Designing a Minibinder against an SsgA Family Regulator

The target was an SsgA family sporulation and cell division regulator from Glycomycetaceae, possibly a single domain of the full protein. The site was a surface of beta strands and adjoining loops, with exposed aromatic and aliphatic side chains and several charged ones among them. The binder was a helical miniprotein of 68 residues.

Target sequence: MSMARSATVDIGTTMRLVAPDFATVSVRASLRYDPEDPYAVCVMFHPDGTDSDQVAWSFSRELLAKGLEEPTGIGDVRVWPWTTPRGESVALALSSPDGNALFEINRGVVQRFLRRAYSLVPRGRESGHVDLDTALTKLLAGGV

Starting binder sequence: SLTIEELDELFEDGDISVIEYLFKKNHLGAEEGMSDEELKAVYRQYMPPDFVDIVMAMAKEARRRRAQ

In silico complex, binder last:
Amino acid sequence: MSMARSATVDIGTTMRLVAPDFATVSVRASLRYDPEDPYAVCVMFHPDGTDSDQVAWSFSRELLAKGLEEPTGIGDVRVWPWTTPRGESVALALSSPDGNALFEINRGVVQRFLRRAYSLVPRGRESGHVDLDTALTKLLAGGV
Amino acid sequence: SLTIEELDELFEDGDISVIEYLFKKNHLGAEEGMSDEELKAVYRQYMPPDFVDIVMAMAKEARRRRAQ
């Protein structure tokens, strides 16, 4: 799917979320994984399908993977499984200075996303996709 | 208007999500006099105890904004 110069995972999905007025809505979202940031996943929200309203959250790939099986997370991002009459889903709770949000995502979609992400960069191989010399050079040079 | 019995049936039939069920249950339950502890007992059926307070707070904030 990805061209030879870049391989990423980008899966569109629909999530259920609590809106500020407590109404539940379906929200379009994308789950993204980029091997150049091998420890992280990104969830991008498209509330109205317009580019001006995109909201992005990045967090640990391993946190998401563990959250499929058991409650996981500290601080701003928490993930846990739900078994429901409709099937199985995953809860994602996000916290920000502006408040909290809770999302419900289909478990199968998250599983497929993670399988693709882990096939690009297996668990334990993440450091091979990080240019440590370049990262260290930038850290040591960027004292300002 | 929707009753608690109708809400429970919608959820058992698979017609609404866990999020919709829990948040509407919080709103309707509070109107019918359910205490915070009674509502937390419902939430405990769907999440670990240490997450109940987080989700309950979200539902109460949503309810509070609605009442304004």

In the starting model, binder helix 2 lay against target W82, L102 and E104, while helix 4 ran past target R78, W80 and F22. Helix 1 reached the target loop at P85. All structures and changes in binding described here were computed, and none was measured. Each design was made from the best design so far and compared with it. Mutations always refer to the binder.

1. The first design carried G14→W, in the loop after helix 1, where the glycine only grazed target P85 and R86. The predicted effect was strongly unfavorable for binding, and the mutation was dropped. No reliable bound arrangement emerged, so the tryptophan's contacts could not be read. Glycine takes up little room and permits backbone angles that other residues resist. A large indole may have crowded the target loop or distorted the binder's own turn.

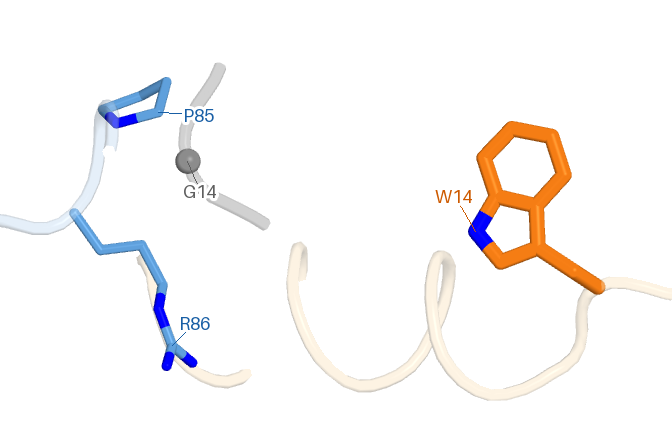
G14→W, overlaid on the earlier pose beside target P85 and R86, with the old residue in gray, the new in orange and the target's residues in blue. Each close-up shows one of several predicted models, with close polar atoms joined by dashes; a bond that most other predictions lack is treated as absent in the text.

2. Y46→L changed a helix 3 residue that made a backbone hydrogen bond with target W82. Swapping in leucine was predicted to leave an equally good binder, and the starting design was retained. The hydrogen bond to W82 persisted. A bond made through the main chain need not depend on a particular side chain, which probably explains why another large hydrophobic residue could stand in for tyrosine.

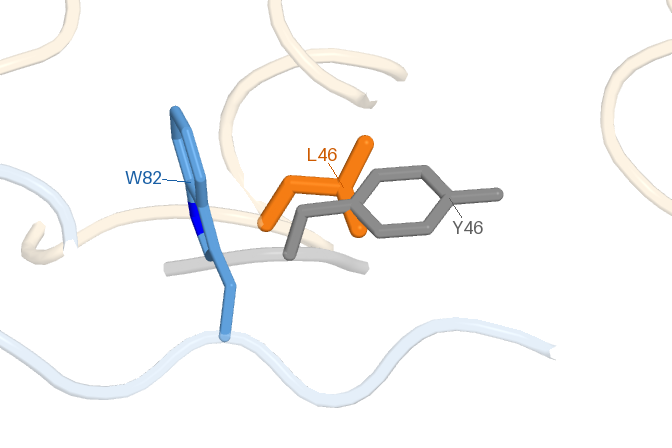
Y46→L shown with target W82.

3. The I54→V variant altered helix 4, where the isoleucine rested against target R78. It was modelled as neither stronger nor weaker, and was not kept. Valine, shorter by one carbon, only brushed the arginine. The hydrocarbon stem of an arginine can serve as a packing surface, but this particular contact apparently contributed little.

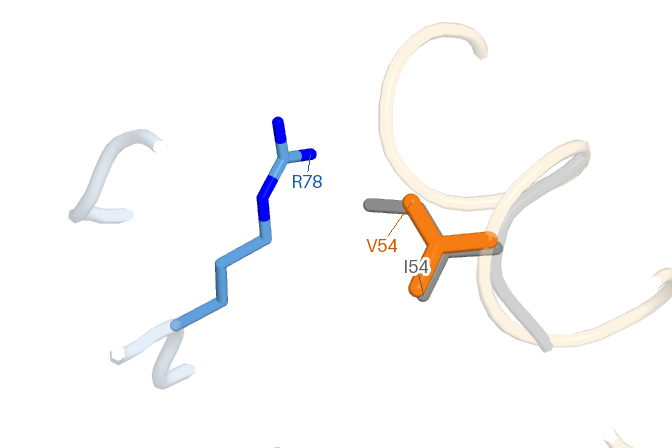
I54→V shown with target R78.

4. The next design combined E20→N/R65→M. Binder E20, in helix 2, formed a salt bridge with target R16 and lay against T24, while binder R65, in helix 4, lightly touched target P20. With this pair, the binder was expected to bind much as before, so neither mutation was adopted. N20 stayed against T24 and hydrogen-bonded to it, and M65 had no lasting contact. The R16 salt bridge disappeared, as did the one between binder D50 and target R78. Exposed ion pairs compete with water and often yield little net energy, although gains and losses may also have cancelled here.

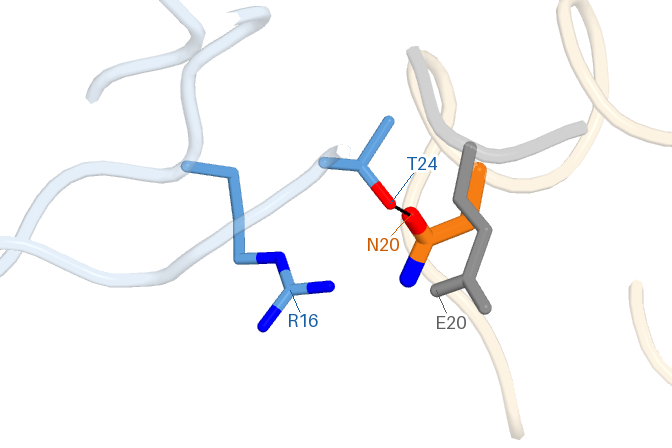
E20→N shown with target R16 and T24.

5. In E12→L/F51→V, the helix 1 glutamate had only skimmed target P85, whereas the helix 4 phenylalanine had sat against target P71, R78 and W80. The predicted effect was favorable for binding, and this became the best design so far. L12 still only skimmed P85, and V51 kept R78 and W80 but let go of P71. Elsewhere, binder I19 gained target R16 and T24, and binder M58 gained target V18, while binder H27 and R66 lost target F22. The smaller side chain at 51 may have let the helices settle differently on the sheet, but neither mutation was tested alone, so the credit could not be assigned.

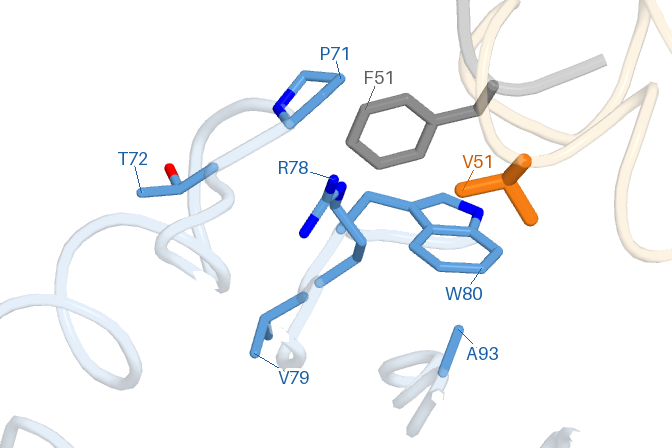
F51→V among target P71, T72, R78, V79, W80 and A93.

6. R66→A shortened a residue near the end of helix 4 that by now had no persistent contact with the target. Swapping in alanine was predicted to give a stronger binder, and the mutation was carried forward. A66 made no stable contact either, but binder V18 now pressed against target E104, and binder V55 against target L102. The benefit therefore seemed indirect. Alanine favors helices, and removing a long, flexible, charged side chain may have helped the binder seat itself.

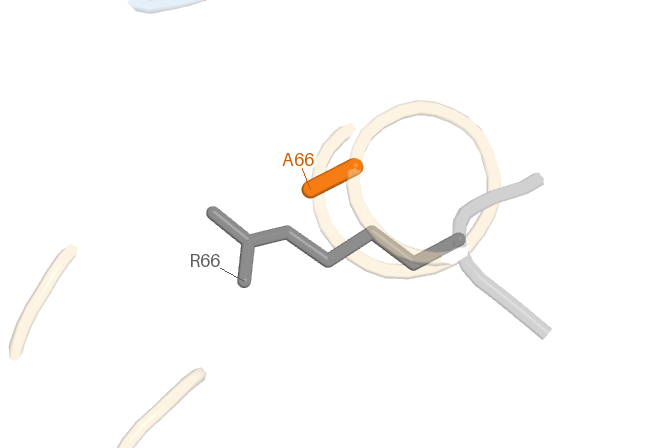
R66→A, with the old binder overlaid on the new pose and no target residue near enough to draw.

7. The F11→L/M47→N variant changed two hydrophobic contacts: F11 in helix 1 lay on target P85, and M47, in the loop after helix 3, lay on target W80. It was computed to be by far the weaker binder and was discarded. The model could not place it on the target with confidence. Aromatic rings stack well on proline, and methionine molds itself to a tryptophan face. Leucine lacks the ring, and asparagine is short and polar, so either change, or both, could have been responsible.

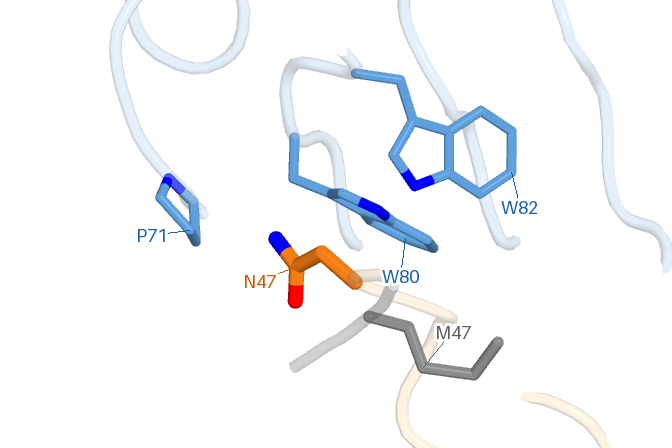
M47→N, overlaid on the earlier pose near target P71, W80 and W82.

8. Y46→S/R65→H came next. Binder Y46 now made backbone hydrogen bonds with target W80 and W82, and binder R65 just reached target D21. With these mutations, the binder was predicted to bind much less avidly, and they were set aside. No dependable complex was obtained. Since leucine had been tolerated at 46, one possibility was that a bulky side chain there supports the fold that presents the backbone, and serine was too small. Position 65 had earlier accepted methionine, but a cost from histidine could not be excluded.

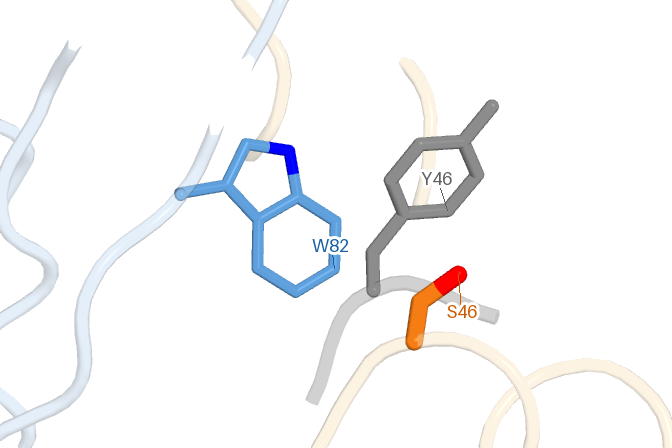
Y46→S shown with target W82.

9. F11→V/V18→Y replaced the ring on target P85 and a helix 2 valine that nestled against target W82, T84 and E104, with a backbone hydrogen bond to E104. The modelled effect was strongly unfavorable, and the best design so far stood. The variant had no trustworthy binding pose. Tyrosine may have been too large for the space the valine filled, while valine at 11 would offer proline much less surface. This design again paired loss of the ring at 11 with a poor result, without isolating it.

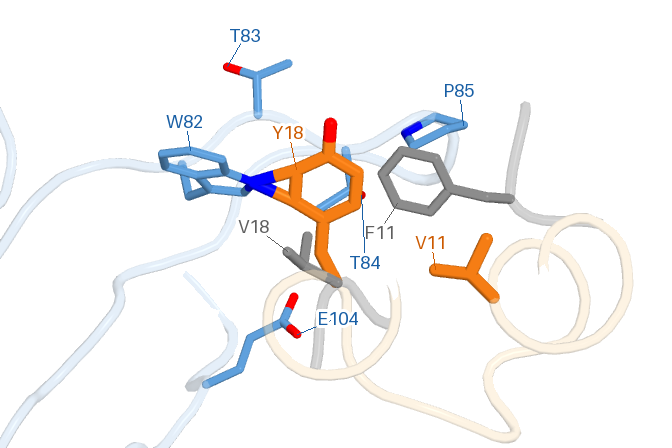
F11→V/V18→Y shown with target W82, T83, T84, P85 and E104.

10. M58→Y changed a helix 4 residue that lay across target V18, N100, A101 and L102. Swapping in tyrosine was predicted to leave a much weaker binder, so methionine stayed. Y58 hydrogen-bonded to the backbone of target V18 and touched V18 and N100, but lost A101 and L102. Helix 2 contacts also shifted: binder I19, E20 and F23 gained target V18, T24 and L102, respectively, while binder V18 lost its packing against target E104. The rigid ring probably could not follow the surface as methionine did, and the new hydrogen bond evidently did not compensate.

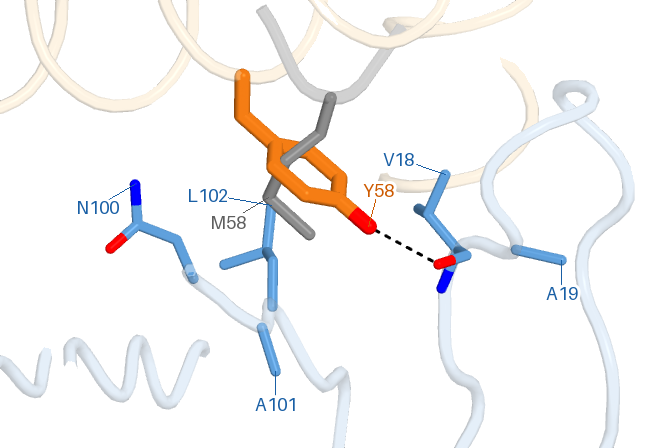
M58→Y among target V18, A19, N100, A101 and L102.

11. The G14→E/I19→E variant altered the glycine beside target P85 and R86, along with a helix 2 isoleucine. Binder I19 contacted target R16, T24, W82, L102, F103 and E104, and made a backbone hydrogen bond to E104. The variant was modelled as much the weaker binder and was rejected. Its position on the target was too uncertain to interpret. Glutamate at 19 would put a negative charge into a largely hydrophobic patch beside the acidic E104. That was a plausible cause, but replacing G14 had already been costly on its own.

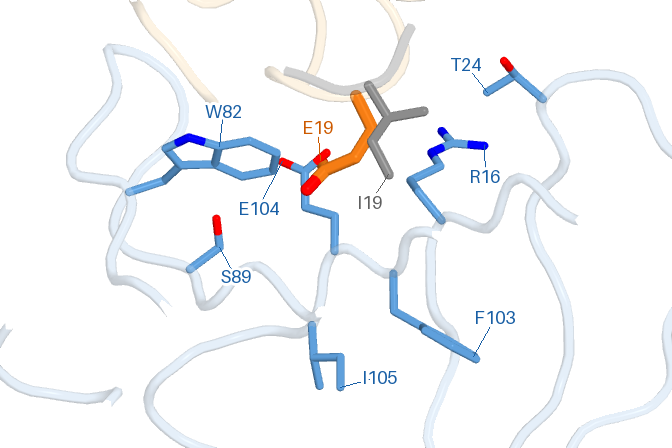
I19→E, overlaid on the earlier pose among target R16, T24, W82, F103 and E104.

12. M58→I returned to the methionine lying over target V18, N100, A101 and L102. With isoleucine, the binder was expected to bind less avidly, a smaller setback than with tyrosine, and the mutation was not kept. I58 held N100, A101 and L102 but missed target V18. Binder F23 gained target L102, while binder V18 lost its packing and backbone hydrogen bond with target E104. Taken together, the substitutions at 58 suggested that hydrophobicity was not enough, and that a long, flexible, unbranched side chain fitted best.

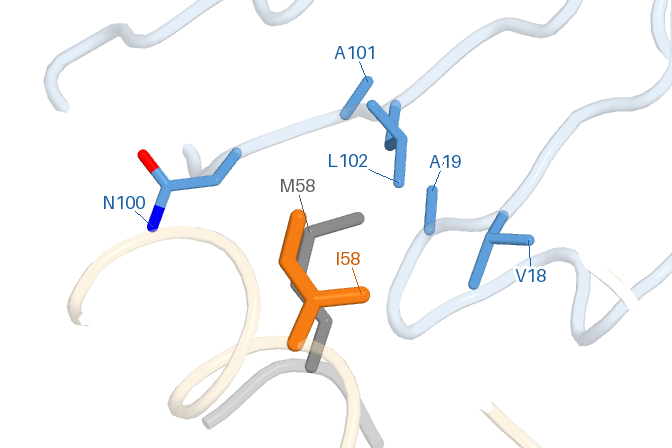
M58→I among target V18, A19, N100, A101 and L102.

13. F11→Y added a hydroxyl to the helix 1 ring resting on target P85. The predicted effect was favorable for binding, and this became the best design so far. Y11 still rested on P85, while the backbone hydrogen bonds from binder V18 and I19 to target E104 were lost. The contacts did not explain the gain. Tyrosine may have preserved the stacking on proline while presenting a more polar edge to water.

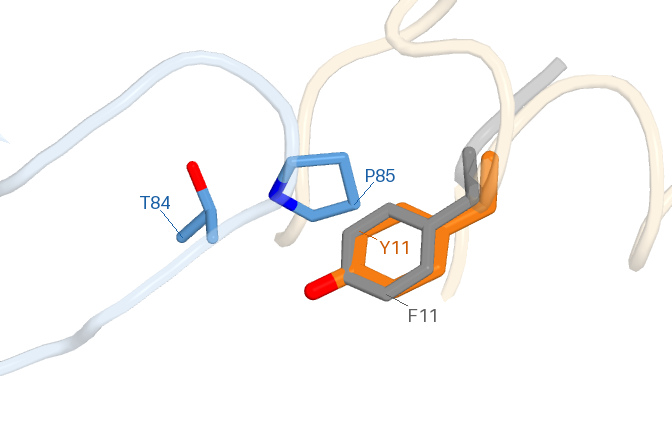
F11→Y shown with target T84 and P85.

14. G14→V/E61→L changed the loop glycine bordering target P85 and R86, and a helix 4 glutamate that leaned on target F22. Swapping in this pair was predicted to give a far weaker binder, and it was abandoned. No convincing docked structure resulted. Leucine would ordinarily suit a phenylalanine neighbor, whereas branched valine is poorly suited to a turn that needs glycine. Suspicion therefore fell on position 14, consistent with the tryptophan and glutamate designs, though E61→L was not tested separately.

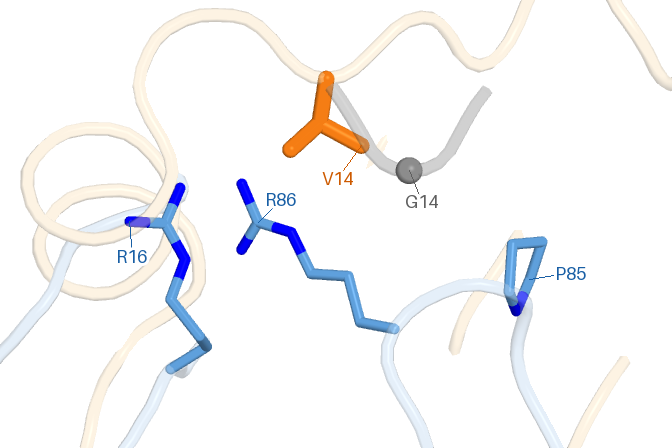
G14→V, overlaid on the earlier pose near target R16, P85 and R86.

15. The I16→F variant changed a loop residue just before helix 2 that had only a glancing contact with target R86. It was computed to be neither stronger nor weaker, and isoleucine was retained. F16 found no consistent partner on the target. Binder S17 gained a hydrogen bond to target E104, and the backbone bonds from binder V18 and I19 to E104 returned. Their return without benefit, after their loss in an improved design, suggested that these bonds were not decisive.

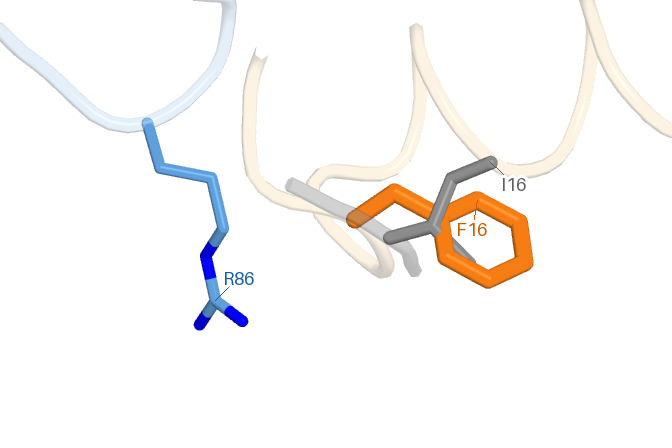
I16→F shown with target R86.

16. E9→R/M34→E changed a helix 1 residue and a loop residue, neither in sustained contact with the target. With this pair, the binder was predicted to bind more avidly, and both mutations were kept. The new side chains also stayed clear of the target, but binder H27 and A66 now met target F22. Altered surface charge may have steadied the binder's fold or shifted its seating. The contacts did not establish a mechanism or show which mutation mattered.

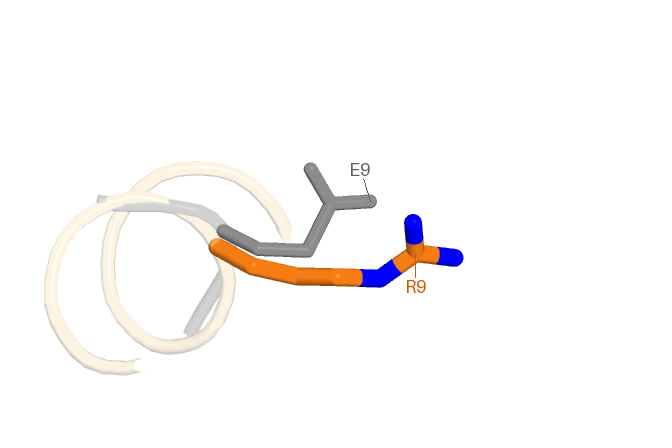
E9→R, with no target residue near enough to draw.

Design 16 was the best overall. It carried E9→R/F11→Y/E12→L/M34→E/F51→V/R66→A, had a confidently modelled interface, and was predicted to bind far better than the starting design.

Final binder sequence: SLTIEELDRLYLDGDISVIEYLFKKNHLGAEEGESDEELKAVYRQYMPPDVVDIVMAMAKEARRRAAQ

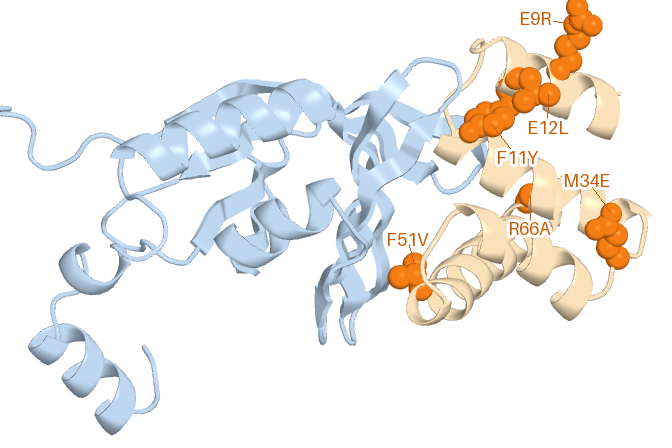
The final complex, with the target in pale blue, the binder in pale orange and the side chains that differ from the start as orange spheres.

For this target, the predictions favored hydrophobic coverage of W80, W82 and L102 with side chains of well-matched size. On the binder, V18 and I19 supplied compact aliphatic groups against target W82 and E104, while M47, P48 and V51 covered target W80. Position 58 preferred flexible methionine over target N100, A101 and L102. Position 11 did best with an aromatic ring on target P85, tyrosine above phenylalanine. Position 14 favored glycine, which in the final model made a backbone hydrogen bond with target R86. Position 46 accepted tyrosine or leucine, and alanine served better than arginine at 66, near target F22.

The predictions argued against replacing binder G14 or putting a ring or a branched side chain at 58. With less certainty, because the mutations came in pairs, they also disfavored bulk at 18, charge at 19, small polar residues at 46 or 47, and loss of the ring at 11. Added hydrogen bonds were a poor guide to predicted binding, and preserving the fit of the hydrophobic surfaces appeared to matter more.